The target is cysteine desulfurase.

Target sequence: MAFTTTAAVEGSTVFYKVHPSAKRYTLKDNGFTETKSGNFQLIRSLDPTPQRNEGFKLKITITADLKELKMSITTANGLKPMNIFKNEQHEMSKEKYFFLMDGLISRGVLEKVE

Starting minibinder sequence: GEEEEDEDEGEAEDEYLDEDDLVDRLDRLNDRYTRLYRRYYEQGEYESPRLDRIERRYNRLYRRLQRIRRAKRAQ

This is the structural model for those sequences.
């Protein structure tokens, strides 16, 4: 995926952007790690069971200038794309996804695009 | 026009990547895989040697990143 000012994961109609007030410390306080290129990356499990490292991962990457992002949901090792919205069999992963995104909004990292 | 058949370029450099460079390379391989996967899927392609090649390179680098991180936690 390319970086864009607004992004959504495949299959979702809900778009997000980087919060205009977000700073580098805002991202680091919320679990983002800085990459060598200066971007910021967050990876979170969408599994409902904490004892397993299997299943879907959410990856969010934000550019160094804090203006653009890309978002994807993948298999556990981060390679293969997953569309959790394509059918009704991923309801718990969808719920956790929105829970995580709502948390990022409330913490001033992201903003929902209306 | 930017089909990246030369995207295997730099594979020899994979052996010299540090942890941060590995993270960046894995991200680029994920982006390439996703782009090709979606294009081939929409075209009905069921088998793709390019996707297989990217996956093998990705898995190799992913395992190396895990080894580096495990070694750092042991220190």
């Amino acid at each position: 995926m390319a970086f864009t000012t607004t992004a959504a994961v495949e299959g979702s109609t809900v778009f997000y952007k980087v919060h205009p007030s977000a700073k580098r410390y805002t991202l680091k306080d919320n679990g983002f790690t800085e990459t060598k290129s200066g971007n910021f990356q967050l990876i979170r499990s969408l599994d409902p069971t904490p004892q397993r490292n299997e299943g879907f991962k959410l990856k969010i990457t934000i550019t160094a200038d804090l203006k653009e992002l890309k978002m994807s949901i993948t298999t556990a090792n981060g390679l293969k794309p997953m569309n959790i919205f394509k059918n009704e069999q991923h309801e718990m992963s969808k719920e956790k996804y929105f829970f995580l995104m709502d948390g990022l909004i409330s913490r001033g990292v992201l903003e929902k695009v209306e | 026009g930017e089909e990246e058949e030369d995207e295997d370029e730099g594979e020899a450099e994979d052996e010299y990547l540090d942890e941060d460079d590995l993270v960046d390379r894995l991200d680029r391989l994920n982006d390439r895989y996703t782009r090709l996967y979606r294009r081939y899927y929409e075209q009905g392609e069921y088998e793709s040697p390019r996707l297989d090649r990217i996956e093998r390179r990705y898995n190799r680098l992913y395992r190396r990143l895990q080894r580096i991180r495990r070694a750092k936690r042991a220190q």

All structures and binding outcomes here are computed predictions, and none has been measured.

## Candidate 1

Binder Asp21 and Arg38 form salt bridges with target Lys36 and Glu10, respectively. What effect does p.Asp21Phe/p.Arg38Met have on binding?

The predicted effect is neutral, so the starting design remains the running best. Both bridges go: Phe21 still rests against target Lys36, while Met38 only grazes Glu10. Binder Asp24 also meets that lysine as Asp18 and Asp20 let go. Neither original bridge seems essential.

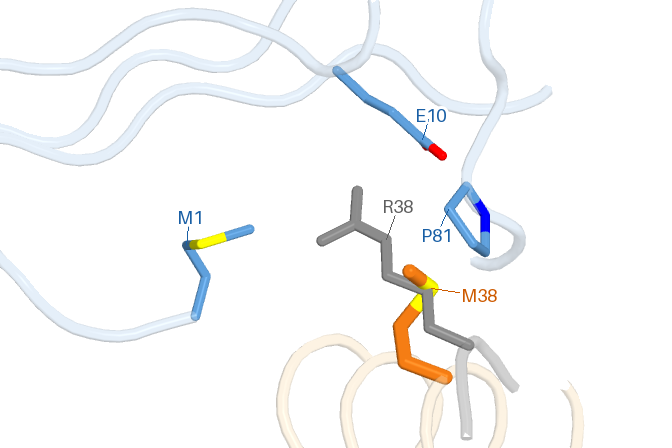
The p.Arg38Met site, with the old side chain gray, the new one orange, and target Met1, Glu10 and Pro81 blue. Throughout, dashed lines are the polar contacts of just the one model drawn; some don't hold up in repeat predictions, and the text doesn't count them.

## Candidate 2

Binder Tyr33 lies against target Leu79, Lys80 and Pro81, and binder Tyr62 against target Asn77. Would p.Tyr33Val/p.Tyr62His be worth keeping?

No, predicted binding declines sharply. The binder cannot be placed reliably, so its new contacts are unknown. Valine is probably too small to cover this target loop as tyrosine does, though His62 may share the blame.

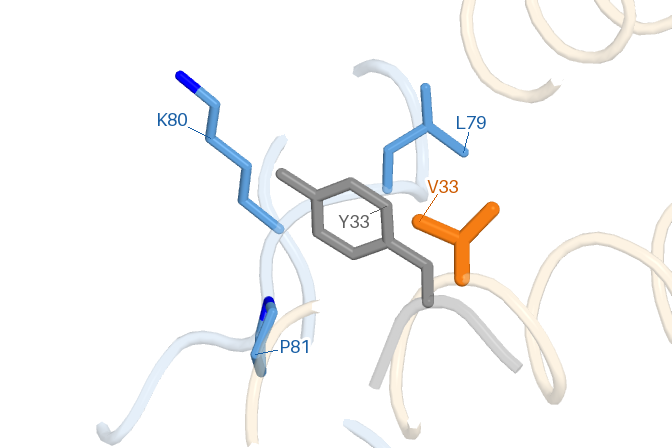
The p.Tyr33Val site with target Leu79, Lys80 and Pro81.

## Candidate 3

Glu4 sits in a binder loop and has no lasting contact with the target. Is the p.Glu4Ala variant a weaker or stronger partner?

Apparently neither, as modelled, and the mutation is left behind. Ala4 makes no lasting contact either, which suggests that this position lies outside the interface.

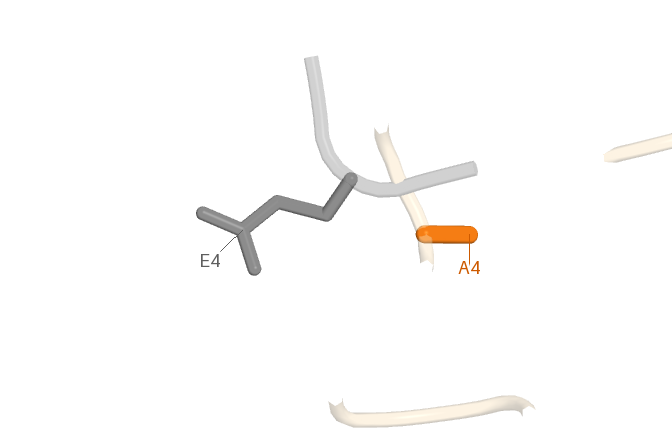
The p.Glu4Ala site, with the old binder laid onto the new pose and no target residue near enough to draw.

## Candidate 4

Binder Arg38 pairs with target Glu10, while binder Glu55 touches target Leu79 and bridges to Lys80. Would p.Arg38Gln/p.Glu55Gln bind better or worse than the running best?

Far worse, by prediction, with no dependable bound arrangement. Glutamine can form hydrogen bonds but lacks the charge for a salt bridge. Since candidate 1 tolerates losing Arg38, suspicion falls on position 55, although that change is not tested alone.

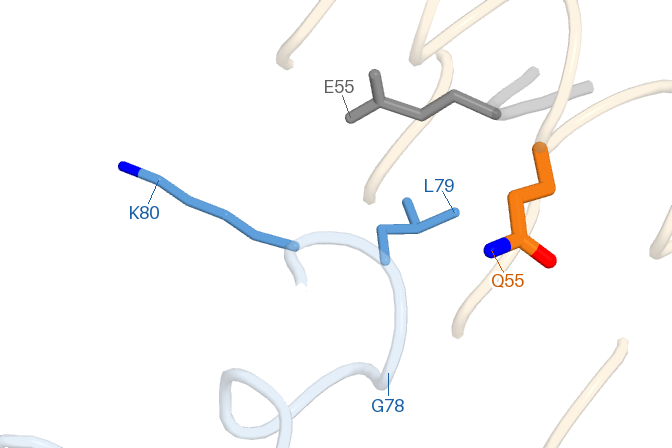
The p.Glu55Gln site with target Gly78, Leu79 and Lys80.

## Candidate 5

Binder Asp21 bridges to target Lys36, and binder Asp24 brushes target Thr35, Lys36 and Ser37. Is p.Asp21His/p.Asp24Gln likely to make the binder stickier?

No, it is expected to be much less sticky, and its placement becomes uncertain. Removing two negative charges beside the target lysine may be too much, whereas candidate 1 removes only one.

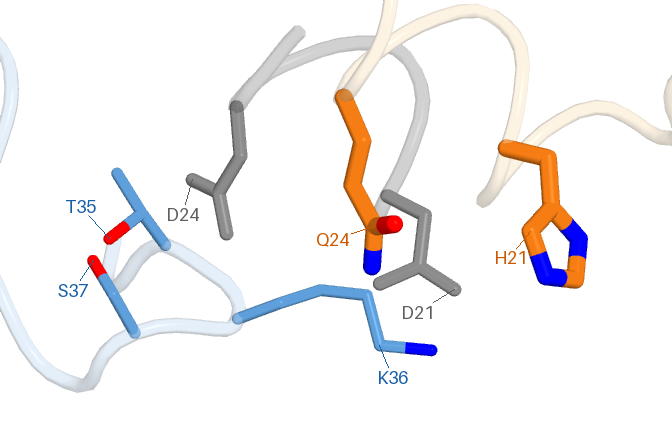
The p.Asp21His/p.Asp24Gln sites with target Thr35, Lys36 and Ser37.

## Candidate 6

Binder Asp20 leans on target Lys36, and binder Glu55 reaches target Leu79 and Lys80. How does p.Asp20Gln/p.Glu55Asp affect binding?

Very unfavourably in the prediction, which yields no trustworthy complex. Asp55 keeps the charge but is one carbon shorter, so it may fall short of target Lys80. Losing the acid at binder position 20 could also matter.

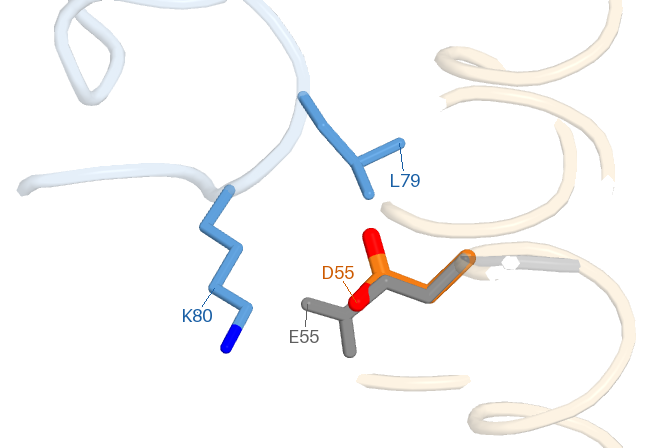
The p.Glu55Asp site, laid onto the earlier design's pose, with target Leu79 and Lys80.

## Candidate 7

Binder Asn30 hydrogen-bonds to target Lys59 and the backbone of Gly78 and Leu79. Binder Tyr58 bonds to the backbone of target Asn77 and lies against Asn77 and Leu79. Is p.Asn30Gln/p.Tyr58Arg worth adopting?

No, computed binding falls steeply, and the new contacts cannot be read with confidence. Arginine replaces a flat ring with a flexible positive chain near a lysine-rich surface, a plausible cause, though this pair alone cannot separate the two mutations.

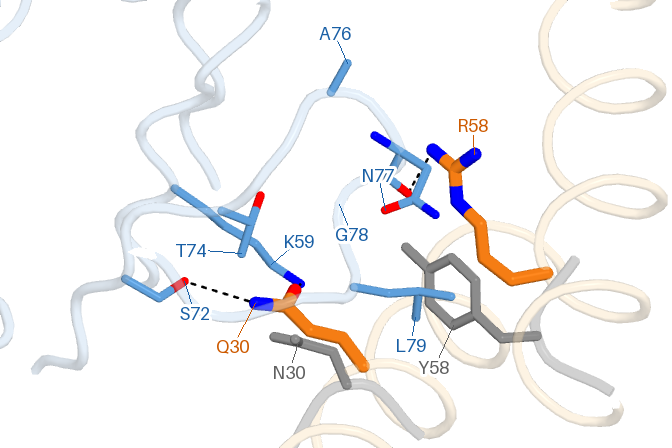
The p.Asn30Gln/p.Tyr58Arg sites with target Lys59, Ser72, Asn77, Gly78 and Leu79.

## Candidate 8

Binder Asp27 bridges to target Lys59 and Lys70, binder Arg38 to target Glu10, and binder Glu55 to target Lys80. Does p.Asp27Glu/p.Arg38Glu/p.Glu55Ser make a weaker or stronger partner?

Much weaker, it appears from the model, which settles on no reliable fit. Ser55 cannot form a salt bridge, Glu38 may repel target Glu10, and Glu27 may be too long for its place between the lysines. Any of these could contribute.

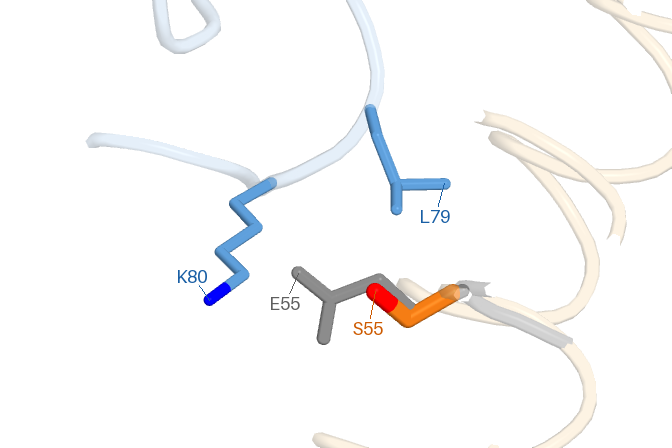
The p.Glu55Ser site, laid onto the earlier design's pose, with target Leu79 and Lys80.

## Candidate 9

Binder Asp24 skims target Thr35 through Ser37, while binder Tyr58 and Tyr62 both meet target Asn77. Would p.Asp24Thr/p.Tyr58Leu/p.Tyr62Ser bind better or worse than the running best?

It is predicted to bind far worse, and where it would sit is unclear. Losing both rings probably strips cover from the target loop, and leucine cannot supply Tyr58's hydrogen bond. Thr24 may add to the loss.

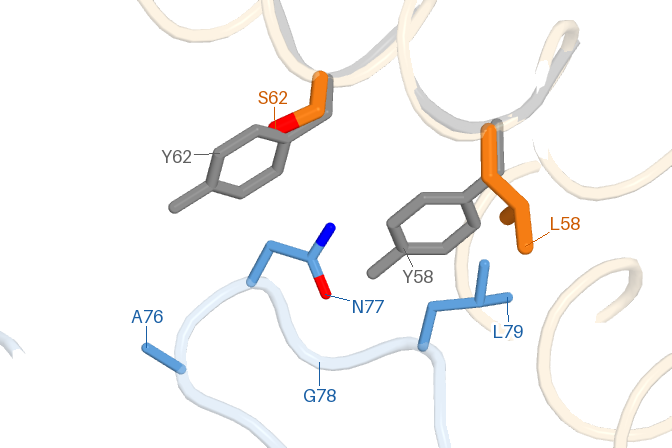
The p.Tyr58Leu/p.Tyr62Ser sites, laid onto the earlier design's pose, with target Ala76 through Leu79.

## Candidate 10

Asp31, on the binder's second helix, forms a salt bridge with target Lys70. Is p.Asp31Val likely to make the binder stickier?

No, this single mutation is expected to make it far less sticky, with no convincing docked position. The charge pair is probably important, although valine's branched side chain also suits helices poorly.

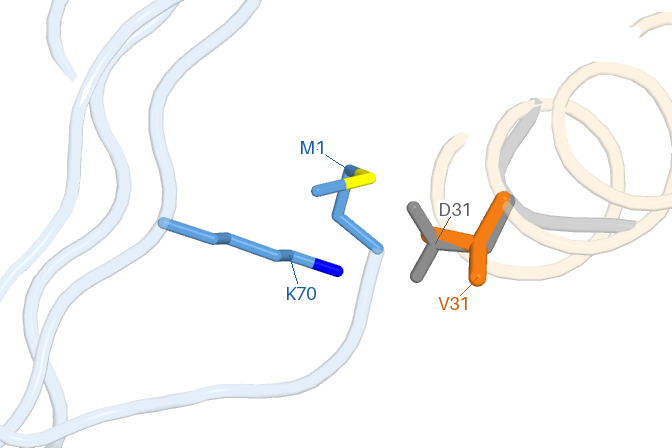
The p.Asp31Val site, laid onto the earlier design's pose, with target Met1 and Lys70.

## Candidate 11

One helical turn earlier, binder Asp27 pairs with both Lys59 and Lys70 on the target's strands. What does p.Asp27Phe do to binding?

Predicted binding suffers badly, and no bound structure can be trusted. A bulky, uncharged ring presumably leaves both lysines without this partner and may crowd the site.

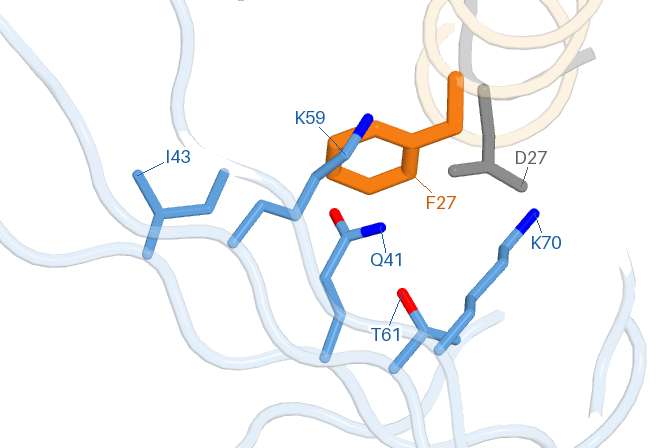
The p.Asp27Phe site, laid onto the earlier design's pose, with target Gln41, Ile43, Lys59, Thr61 and Lys70.

## Candidate 12

Binder Tyr37 rests on target Pro81, while binder Tyr58 contacts target Asn77 and Leu79 and bonds to the Asn77 backbone. Would p.Tyr37Phe/p.Tyr58His be worth keeping?

Yes, predicted binding improves, and this becomes the running best. Phe37 only grazes target Pro81, and His58 keeps the packing without the hydrogen bond. Binder Asn30 now nestles against target Leu79. That may help, but the contacts do not clearly explain the gain or show which mutation brings it.

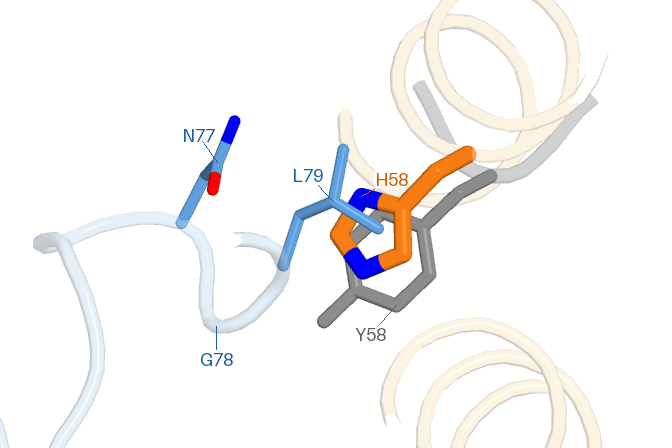
The p.Tyr58His site with target Asn77, Gly78 and Leu79.

## Candidate 13

Binder Asn30 now lies against target Gly78 and Leu79, bonding to the latter's backbone. Binder Tyr41 has no stable contact, and His58 meets target Asn77 and Leu79. Is p.Asn30Gln/p.Tyr41Arg/p.His58Tyr a weaker or stronger partner?

Stronger, as modelled, and all three mutations carry forward alongside Phe37. Gln30 hydrogen-bonds to target Lys59 and Ser72, Arg41 bridges to target Glu10, and the restored Tyr58 regains its backbone bond. Binder Asp24 also bonds to target Ser37, and Phe37 settles onto target Pro81. The added polar contacts plausibly help together. Gln30's presence here points to Arg58 as the likelier problem in candidate 7.

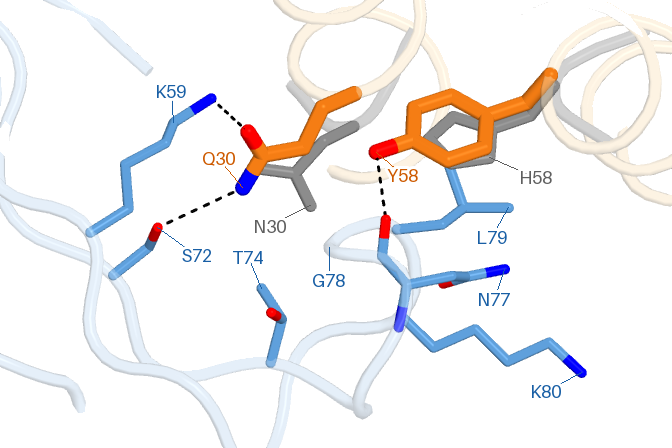
The p.Asn30Gln/p.His58Tyr sites with target Lys59, Ser72, Asn77, Gly78 and Leu79.

## Candidate 14

Binder Asp31 and Arg38 still bridge to target Lys70 and Glu10, respectively. Would p.Asp31Tyr/p.Arg38Asn bind better or worse than the running best?

Far worse, by prediction. Tyr31 leans on target Met1, and Asn38 finds no lasting partner. Binder Asp27 gains a hydrogen bond to target Gln41 but loses Lys70, while binder Asp24 and Gln30 lose their bonds to target Ser37 and Lys59. Given candidate 10, removing Asp31 is the likelier cause.

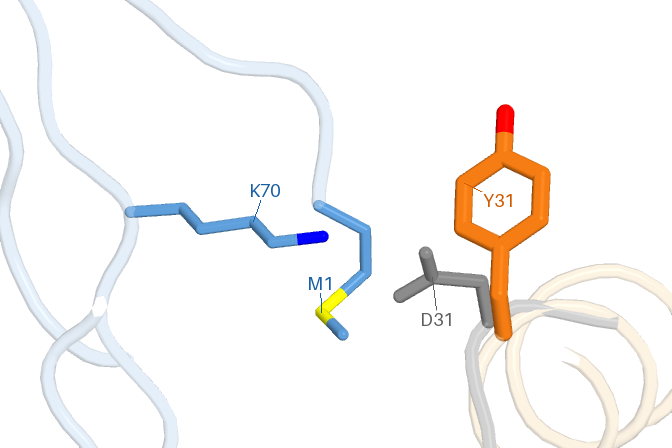
The p.Asp31Tyr site with target Met1 and Lys70.

## Candidate 15

Binder Arg38 shares target Glu10 with binder Arg41, each forming a salt bridge. Is p.Arg38His likely to make the binder stickier?

Yes, it is expected to be stickier, and it becomes the running best. His38 makes only glancing contact with target Glu10 and Pro81, so the contacts do not explain the gain. With Arg41 holding the glutamate, shedding a spare positive charge may suit this lysine-rich site.

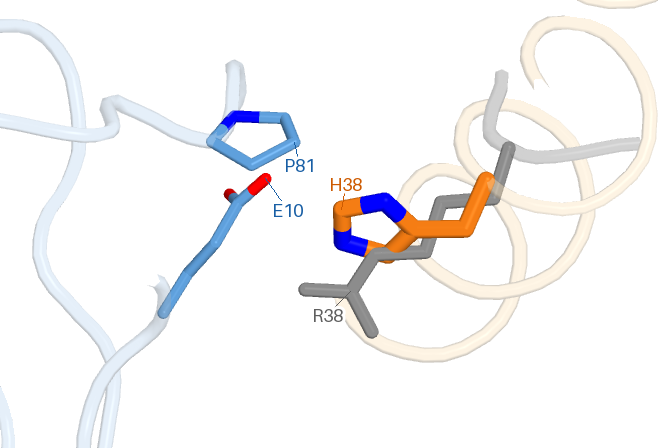
The p.Arg38His site with target Glu10 and Pro81.

## Candidate 16

Binder Asp24 hydrogen-bonds to the side chain and backbone of target Ser37, and binder Arg35 just brushes target Met1. How does p.Asp24Glu/p.Arg35Glu affect binding?

Computed binding is essentially unaltered, so neither mutation is kept. Glu24 retains the Ser37 bonds, adds others to target Thr35 and the Lys36 backbone, and lies against Lys36. Glu35 has no persistent contact. The extra bonds bring no net gain, perhaps because a longer side chain costs more to hold still.

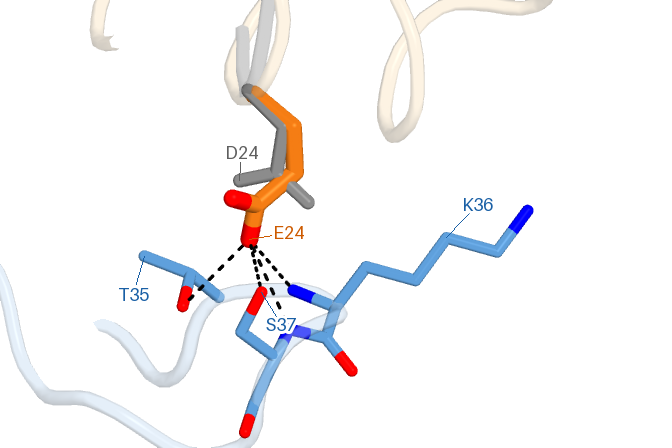
The p.Asp24Glu site with target Thr35, Lys36 and Ser37.

## Candidate 17

Binder Asp24 bonds to target Ser37, and Asn59, on the binder's third helix, bonds to target Asn77. Would p.Asp24Thr/p.Asn59His be worth adopting?

No, predicted binding drops greatly. Thr24 scarcely reaches target Lys36 and His59 holds no contact, although binder Gln30 now touches target Leu79. Losing hydrogen bonds at two separate patches probably explains the decline, with each mutation's share unknown.

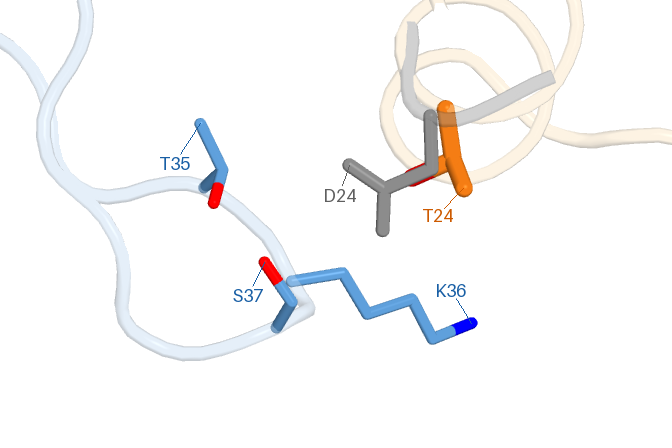
The p.Asp24Thr site with target Thr35, Lys36 and Ser37.

## Which design is best overall?

Candidate 15 is, and it is predicted to bind far better than the start, with a confidently modelled interface. Its net change is p.Asn30Gln/p.Tyr37Phe/p.Arg38His/p.Tyr41Arg.

Final sequence: GEEEEDEDEGEAEDEYLDEDDLVDRLDRLQDRYTRLFHRYREQGEYESPRLDRIERRYNRLYRRLQRIRRAKRAQ

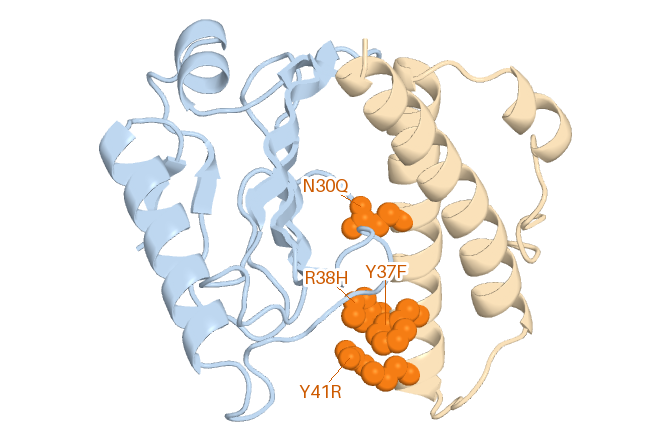
The final complex, with the target pale blue, the binder pale orange, and side chains that differ from the start as orange spheres.

## What does this target want from a binder?

The predictions favor acids facing the target's lysines. The clearest cases are binder Asp27, between target Lys59 and Lys70, and binder Asp31, beside Lys70, where single hydrophobic replacements are very costly. Combined mutations also support binder Glu55 opposite target Lys80, and aspartate or glutamate at binder position 24 beside target Ser37.

Along the target loop from Asn77 to Pro81, they favor rings at binder positions 33, 37, 58 and 62 (phenylalanine at 37 and tyrosine elsewhere in the best design), with a hydrogen-bonding Asn59. Binder Gln30, reaching target Lys59 and Ser72, and binder Arg41, reaching target Glu10, are favored as part of a group. With Arg41 present, histidine is preferred to arginine at binder position 38.

The predictions argue against removing the central acids, shortening or neutralising Glu55, or trading the loop-facing rings for small or flexible side chains, though the last two warnings rest only on mutations made in combination.